The target is a bacterial phytase-like domain-containing protein.

Target sequence: MATPSQTPDKSNRAVIAFADGRRMRGYIFDFSAIKDSFRLSPEEDPLQKKGAEVKMKDLKAVFFVRDFNGNRGYQESQAVEGQRHGRRLEVTFRDGEKLVGTSEAYNPQKLGFFLFPADGKSNNSRIFIVNKSVQKVKFL

Starting minibinder sequence: QSAEAEREARRLLRMFLRDPGDPDVQQLYEEYLAEQGYGKRKPDRRSRKFQREFREFLRKEAAAARQ

This is the structural model for those sequences.
């Protein structure tokens, strides 16, 4: 018996950060970097078929997380490991937040791109960054 | 620079062929499909034509990412 279908897959857990500072959390099963929107199923009903529509253009980022409550007791490394593949970036959002990681798909002309945290043990498995909310990208 | 983008494109193609579910590679693949107008059908991933065309797309993306 493989993983029961009744249990939502942890790879679909997300924290949605809106450009206006609001945050929501839930499950996303139809995420796509090229679509205008996706459906967010609530935490308490992850298999809800018709979750709330979230517009990509309204977002700062989508944090795909291993645990909604983070990894308590673990301190993320900010050092970019030299053995990781892909382009190493420091992203500064317009609100001043900074993230460091790698990306194979960064292009400022796109809607957004996936960033993979520099620390492989990060609670964020991957982060979709919306370019409109980015102030600066520094290549490392 | 062009040689670097070409090496990156070949690496990304290999990653895609071994693990199409990698989100970074999947993002690029979905972008490629949209650019080509594939809609609901998908190319044969093992086709030499597909691999050549997707690799060229990946090379252009890698070059653009370098600024």
């Amino acid at each position: 018996m493989a993983t029961p279908s009744q249990t939502p897959d942890k790879s679909n857990r997300a924290v949605i950060a809106f450009a206006d500072g609001r945050r929501m959390r839930g499950y996303i099963f139809d995420f796509s970097a090229i679509k205008d929107s996706f459906r967010l199923s609530p935490e308490e009903d992850p298999l809800q078929k018709k979750g709330a529509e979230v517009k990509m253009k309204d977002l700062k980022a989508v944090f795909f997380v291993r645990d909604f409550n983070g990894n308590r007791g673990y301190q993320e490394s900010q050092a970019v490991e030299g053995q990781r593949h892909g382009r190493r970036l420091e992203v500064t959002f317009r609100d001043g937040e900074k993230l460091v990681g790698t990306s194979e798909a960064y292009n400022p002309q796109k809607l957004g791109f996936f960033l993979f945290p520099a620390d492989g043990k990060s609670n964020n498995s991957r982060i979709f960054i919306v370019n409109k909310s980015v102030q600066k990208v520094k290549f490392l | 620079q062009s040689a670097e983008a070409e090496r990156e494109a070949r690496r990304l193609l290999r990653m895609f062929l071994r693990d199409p579910g990698d989100p970074d590679v999947q993002q690029l693949y979905e972008e490629y499909l949209a650019e080509q107008g594939y809609g609901k059908r998908k190319p044969d991933r093992r086709s030499r034509k597909f691999q050549r065309e997707f690799r060229e797309f990946l090379r252009k993306e890698a070059a653009a990412a370098r600024q």

All structures and binding effects are computed predictions, not measurements.

The binder carrying E8Q is predicted to outperform the starting design and becomes the running best. In helix 1, Glu8 has no stable partner, whereas Gln8 grazes target Glu104. Removing a negative charge near that carboxylate may explain the gain, although contacts also shift elsewhere.

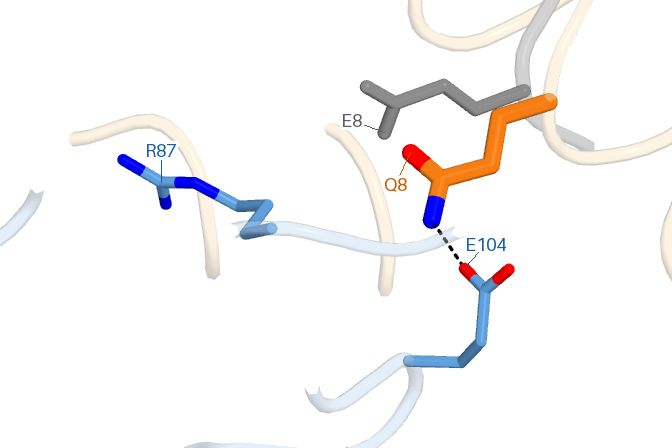
E8Q near target Arg87 and Glu104, with the old side chain gray, the new one orange and target residues blue. Only one of the repeated predictions is pictured each time, with dashes for its possible hydrogen bonds; the description keeps to bonds found in a majority of the models.

The D24H mutant is modelled as a far stronger binder than the running best and takes its place. Loop residue Asp24 forms a salt bridge with target Arg84, hydrogen-bonds to the Glu104 backbone and rests against Glu104 and Phe116. His24 keeps only Phe116 and adds target Gln83. Meanwhile, binder Gln27 gains contact with target Phe114, including a backbone hydrogen bond, and binder Leu28 meets target Glu104. Better seating of helix 2 may therefore outweigh the contacts the loop loses.

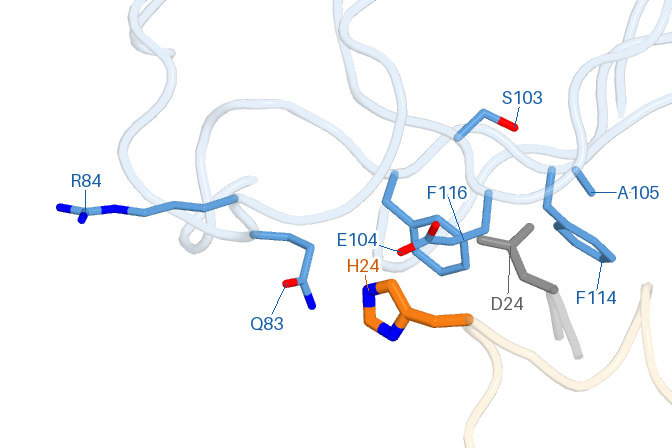
D24H with target Gln83, Arg84, Glu104, Phe114 and Phe116.

Given L28K, the mutant is expected to fall short of the running best. Leu28, in helix 2, lies against target Glu104 and Ala105. Lys28 retains only Ala105 and brings a positive charge near target Lys110, so both lost packing and repulsion plausibly contribute.

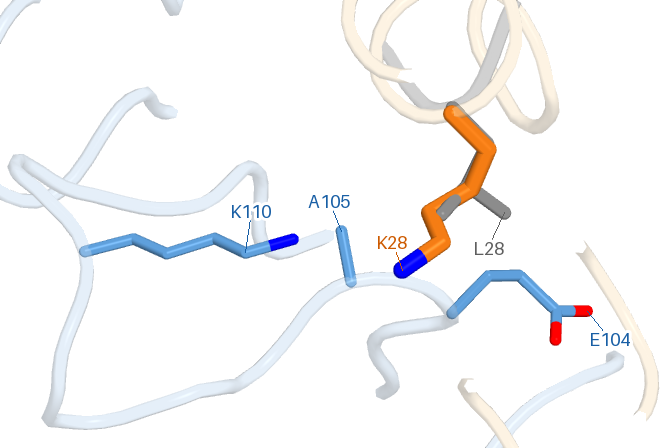
L28K with target Glu104, Ala105 and Lys110.

The A65I mutant is about equal to the running best in predicted binding. Ala65, in helix 3, has a backbone hydrogen bond with target Arg87, while Ile65 instead contacts target Tyr106 and Phe139. The exchange appears roughly even, and alanine is kept.

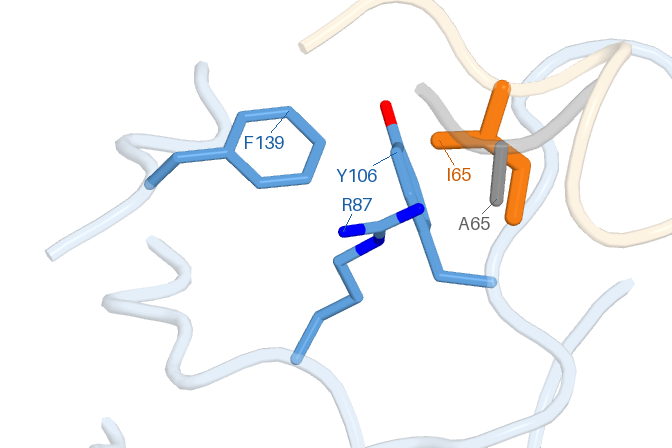
A65I with target Arg87, Tyr106 and Phe139.

Carrying A65D, the binder roughly matches the running best in computed binding. Asp65 exchanges the backbone hydrogen bond with target Arg87 for a salt bridge to the same residue. The cost of desolvating the charges may cancel their attraction.

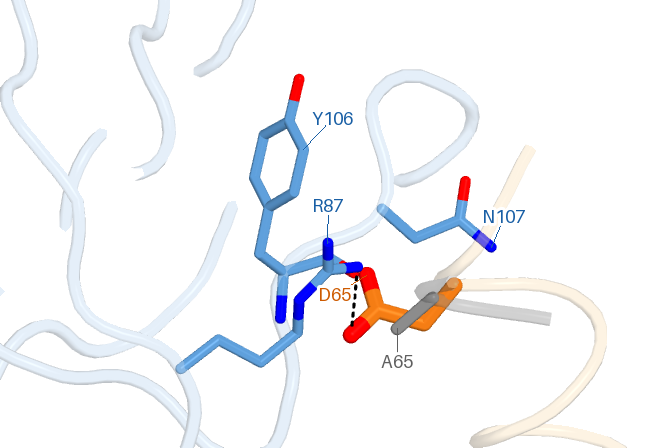
A65D with target Arg87, Tyr106 and Asn107.

The E30L mutant, built from the running best, is predicted to be the weaker binder. Glu30, in helix 2, hydrogen-bonds to target Ser32. The leucine side chain cannot do so and leans on target Ile34 instead, a hydrophobic contact that apparently does not compensate.

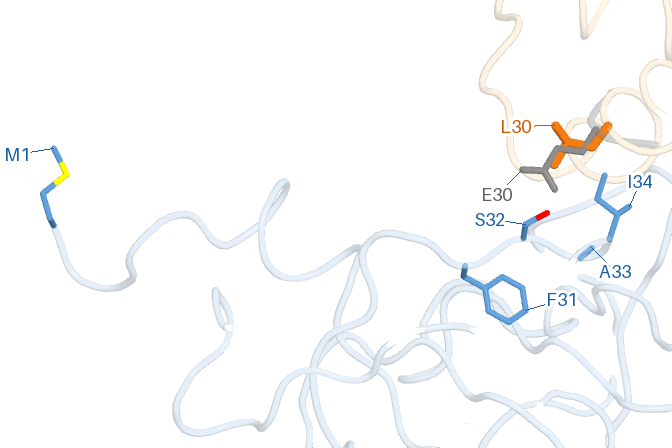
E30L with target Ser32, Ala33 and Ile34.

With L28W, binding is expected to fall below that of the running best. Trp28 keeps the contact with target Ala105 but trades leucine's packing against Glu104 for a hydrogen bond to its backbone. Although other contacts form, binder Gln27 loses its hold on target Phe114. Like lysine, the bulky indole seems to fit this spot less well than leucine.

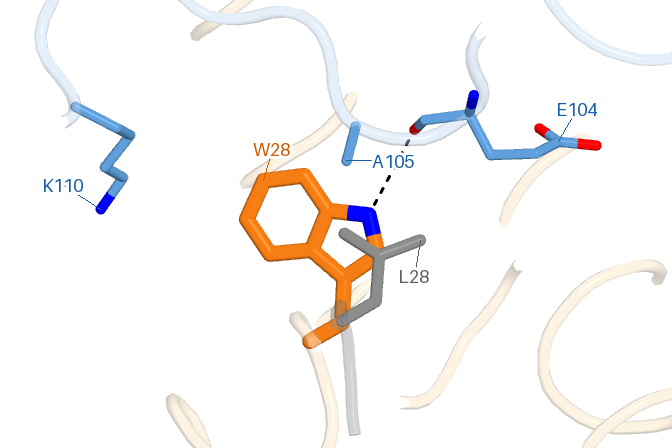
L28W with target Glu104, Ala105 and Lys110.

The Q26T mutant is essentially no different from the running best in modelled binding. Gln26, in helix 2, touches target Met1, whereas the shorter Thr26 has no persistent partner. This contact with the target's N-terminus appears dispensable.

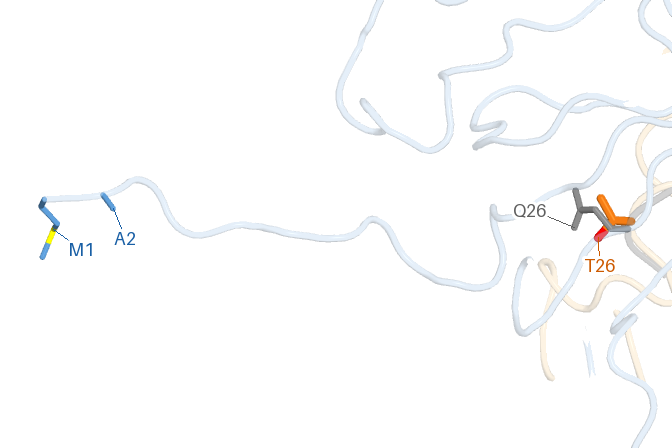
Q26T with target Met1 and Ala2.

The binder carrying E31R is predicted to underperform the running best by a wide margin. Glu31, in helix 2, lies along target Lys110 and forms a salt bridge with it. Arg31 makes no lasting contact, and the binder adopts a different pose. Reversing the charge probably removes an anchor for the original orientation.

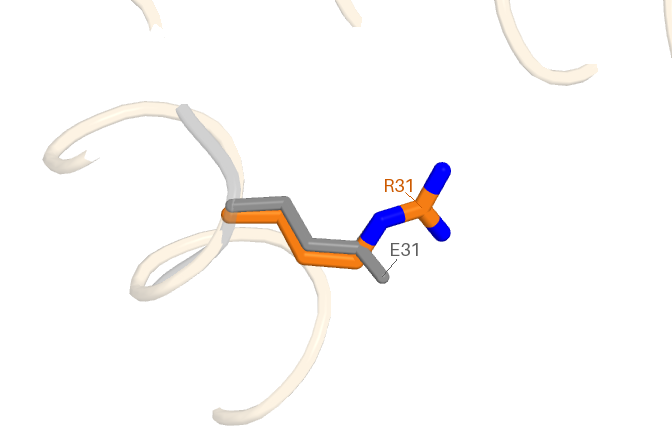
E31R, with the old binder laid onto the new pose and no target residue close enough to draw.

Made from the running best, the E61Y mutant is computed to bind more weakly. Glu61, in helix 3, also forms a salt bridge with target Lys110. Tyr61 instead sits against target Ala105 and hydrogen-bonds to its backbone, and binder Glu31 loses Lys110 as well. The new contacts seem a poor substitute for the charge pairing.

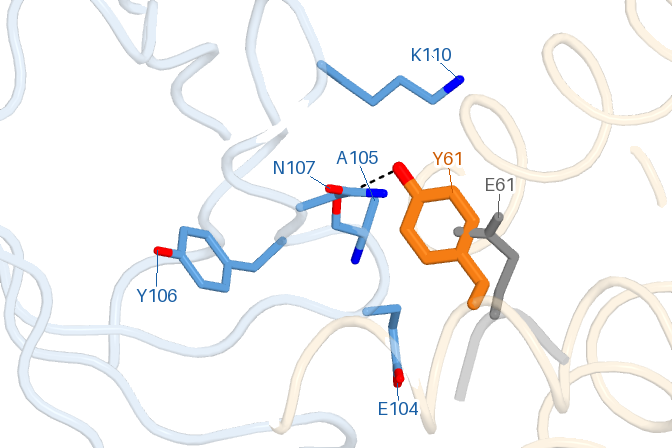
E61Y with target Ala105, Tyr106 and Lys110.

Given A65M, the mutant is expected to surpass the running best, and the replacement is carried forward. In place of alanine's backbone hydrogen bond with target Arg87, Met65 lies across Arg87, Glu104 and Ala105. Neither isoleucine nor aspartate engages the latter pair, suggesting that the benefit comes from the reach of a flexible, nonpolar side chain.

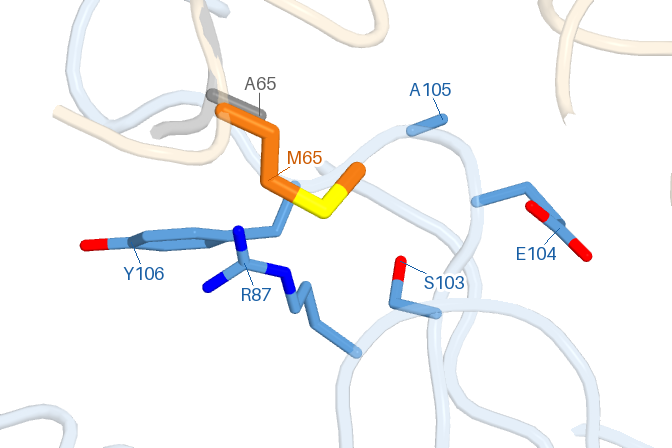
A65M with target Arg87, Glu104 and Ala105.

The R11S mutant is on a par with the new running best in predicted binding. Arg11, in helix 1, rests against target His85, which Ser11 only brushes. Binder Met15 now meets His85 and binder His24 meets target Glu104, perhaps offsetting both the shorter side chain and a lost hydrogen bond from binder Gln8 to Glu104.

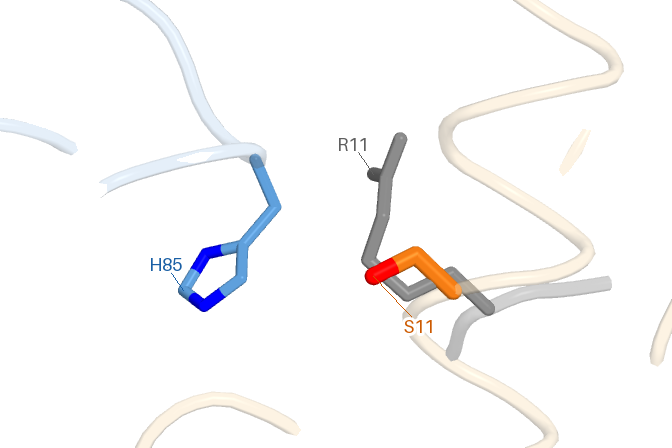
R11S with target His85.

Carrying R11Y, the binder approximately matches the running best in modelled binding. Tyr11 preserves arginine's contact with target His85, while target Glu104 again gains binder His24 and loses its hydrogen bond with binder Gln8. Position 11 does not appear to need a positive charge.

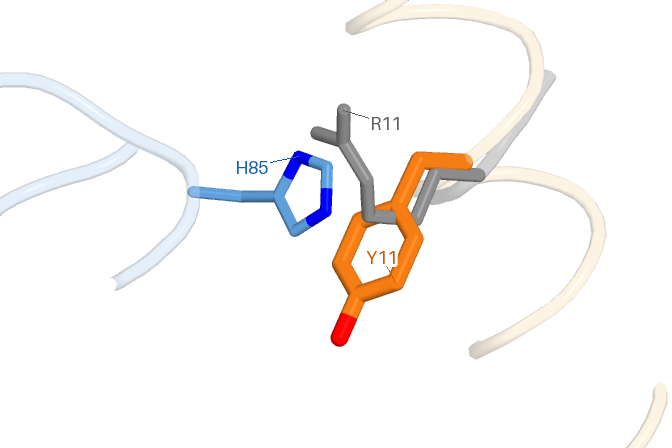
R11Y with target His85.

The R66Q mutant, derived from the running best, is predicted to bind neither appreciably more strongly nor more weakly. Arg66, in helix 3, places its positive charge near target Arg87, whereas neutral Gln66 makes only glancing contact. Any repulsion relieved is probably small, perhaps because solvent screens it.

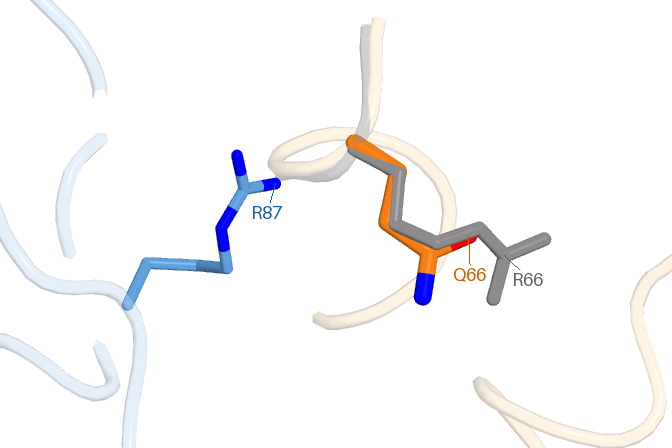
R66Q with target Arg87.

With R66W, the mutant is expected to roughly equal the running best. Trp66 removes the same like-charge pairing and settles against target Arg87. Aromatic rings often pair well with arginine, so the contacts do not explain the lack of a gain.

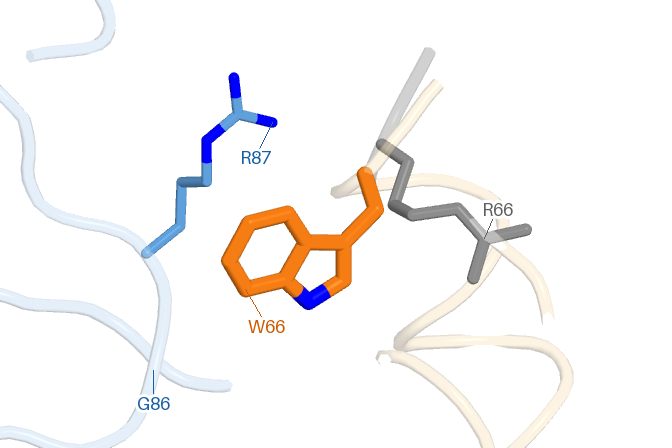
R66W with target Gly86 and Arg87.

The E31W mutant is a weaker predicted binder than the running best. Trp31 spreads over target Ala105, Tyr106, Asn107 and Lys110 but cannot form glutamate's salt bridge. Binder Glu61 also loses its bridge to Lys110, and binder Gln27 its hydrogen bond to the target Gly112 backbone. Together with E31R, this suggests that negative charge matters more here than broad contact.

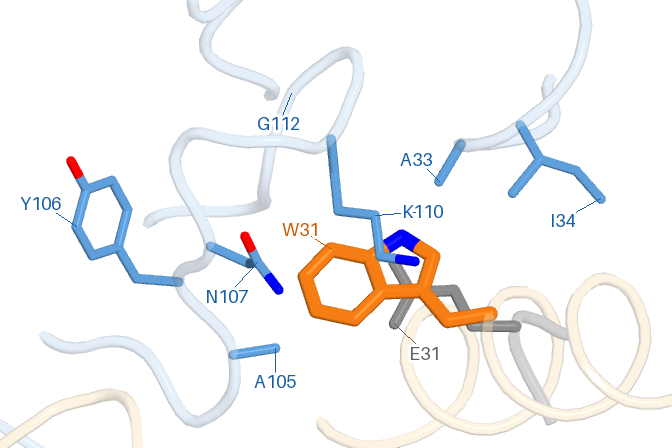
E31W with target Ala105, Tyr106, Asn107, Lys110 and Gly112.

The binder carrying A34V is computed to bind about as well as the running best. Alanine and valine at this helix 2 position both only skim target Ile34, so the added bulk seems to find little to engage.

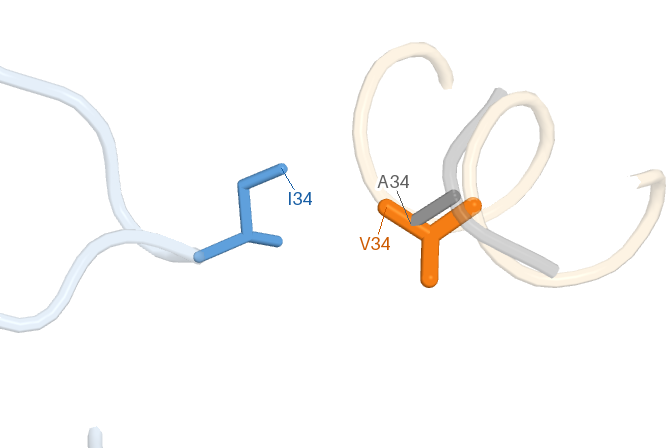
A34V with target Ile34.

The best design overall is E8Q+D24H+A65M, which is predicted to bind far better than the starting design and has a confidently modelled interface.

Final sequence: QSAEAERQARRLLRMFLRDPGDPHVQQLYEEYLAEQGYGKRKPDRRSRKFQREFREFLRKEAAAMRQ

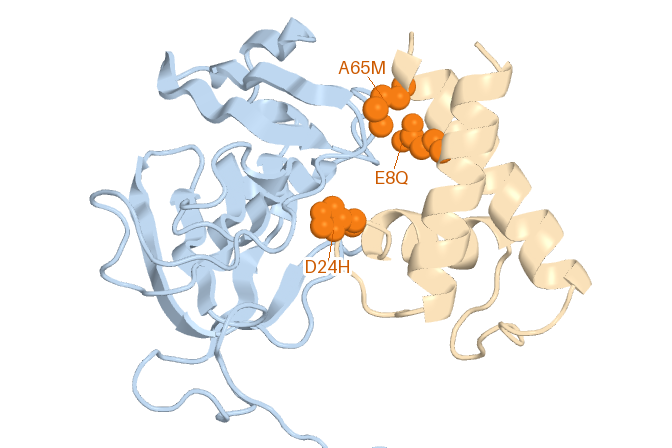
The final complex, with the target pale blue, the binder pale orange and the side chains of E8Q+D24H+A65M as orange spheres.

Against this target, the predictions favor glutamates at binder positions 31 and 61, both paired with target Lys110. Along helix 2, they also favor a hydrogen-bonding side chain such as Glu30 for target Ser32, and a moderately sized aliphatic one, Leu28, against target Glu104 and Ala105. Binder Gln27 hydrogen-bonds to the backbone of target Gly112 and Phe114 and appears central, although no replacement tests it. In the binder loop, histidine is strongly preferred to aspartate at position 24, where it joins Pro23 against target Phe116. Neutral Gln8 suits the neighborhood of target Glu104, and long, flexible Met65 suits the surface formed by target Arg87, Glu104 and Ala105.

Binder positions 11, 26, 34 and 66 tolerate the replacements tried, with little predicted gain or loss. The predictions disfavor lysine or tryptophan at position 28, trading the polar interactions at 30, 31 or 61 for hydrophobic or aromatic contact, and above all reversing the charge at position 31.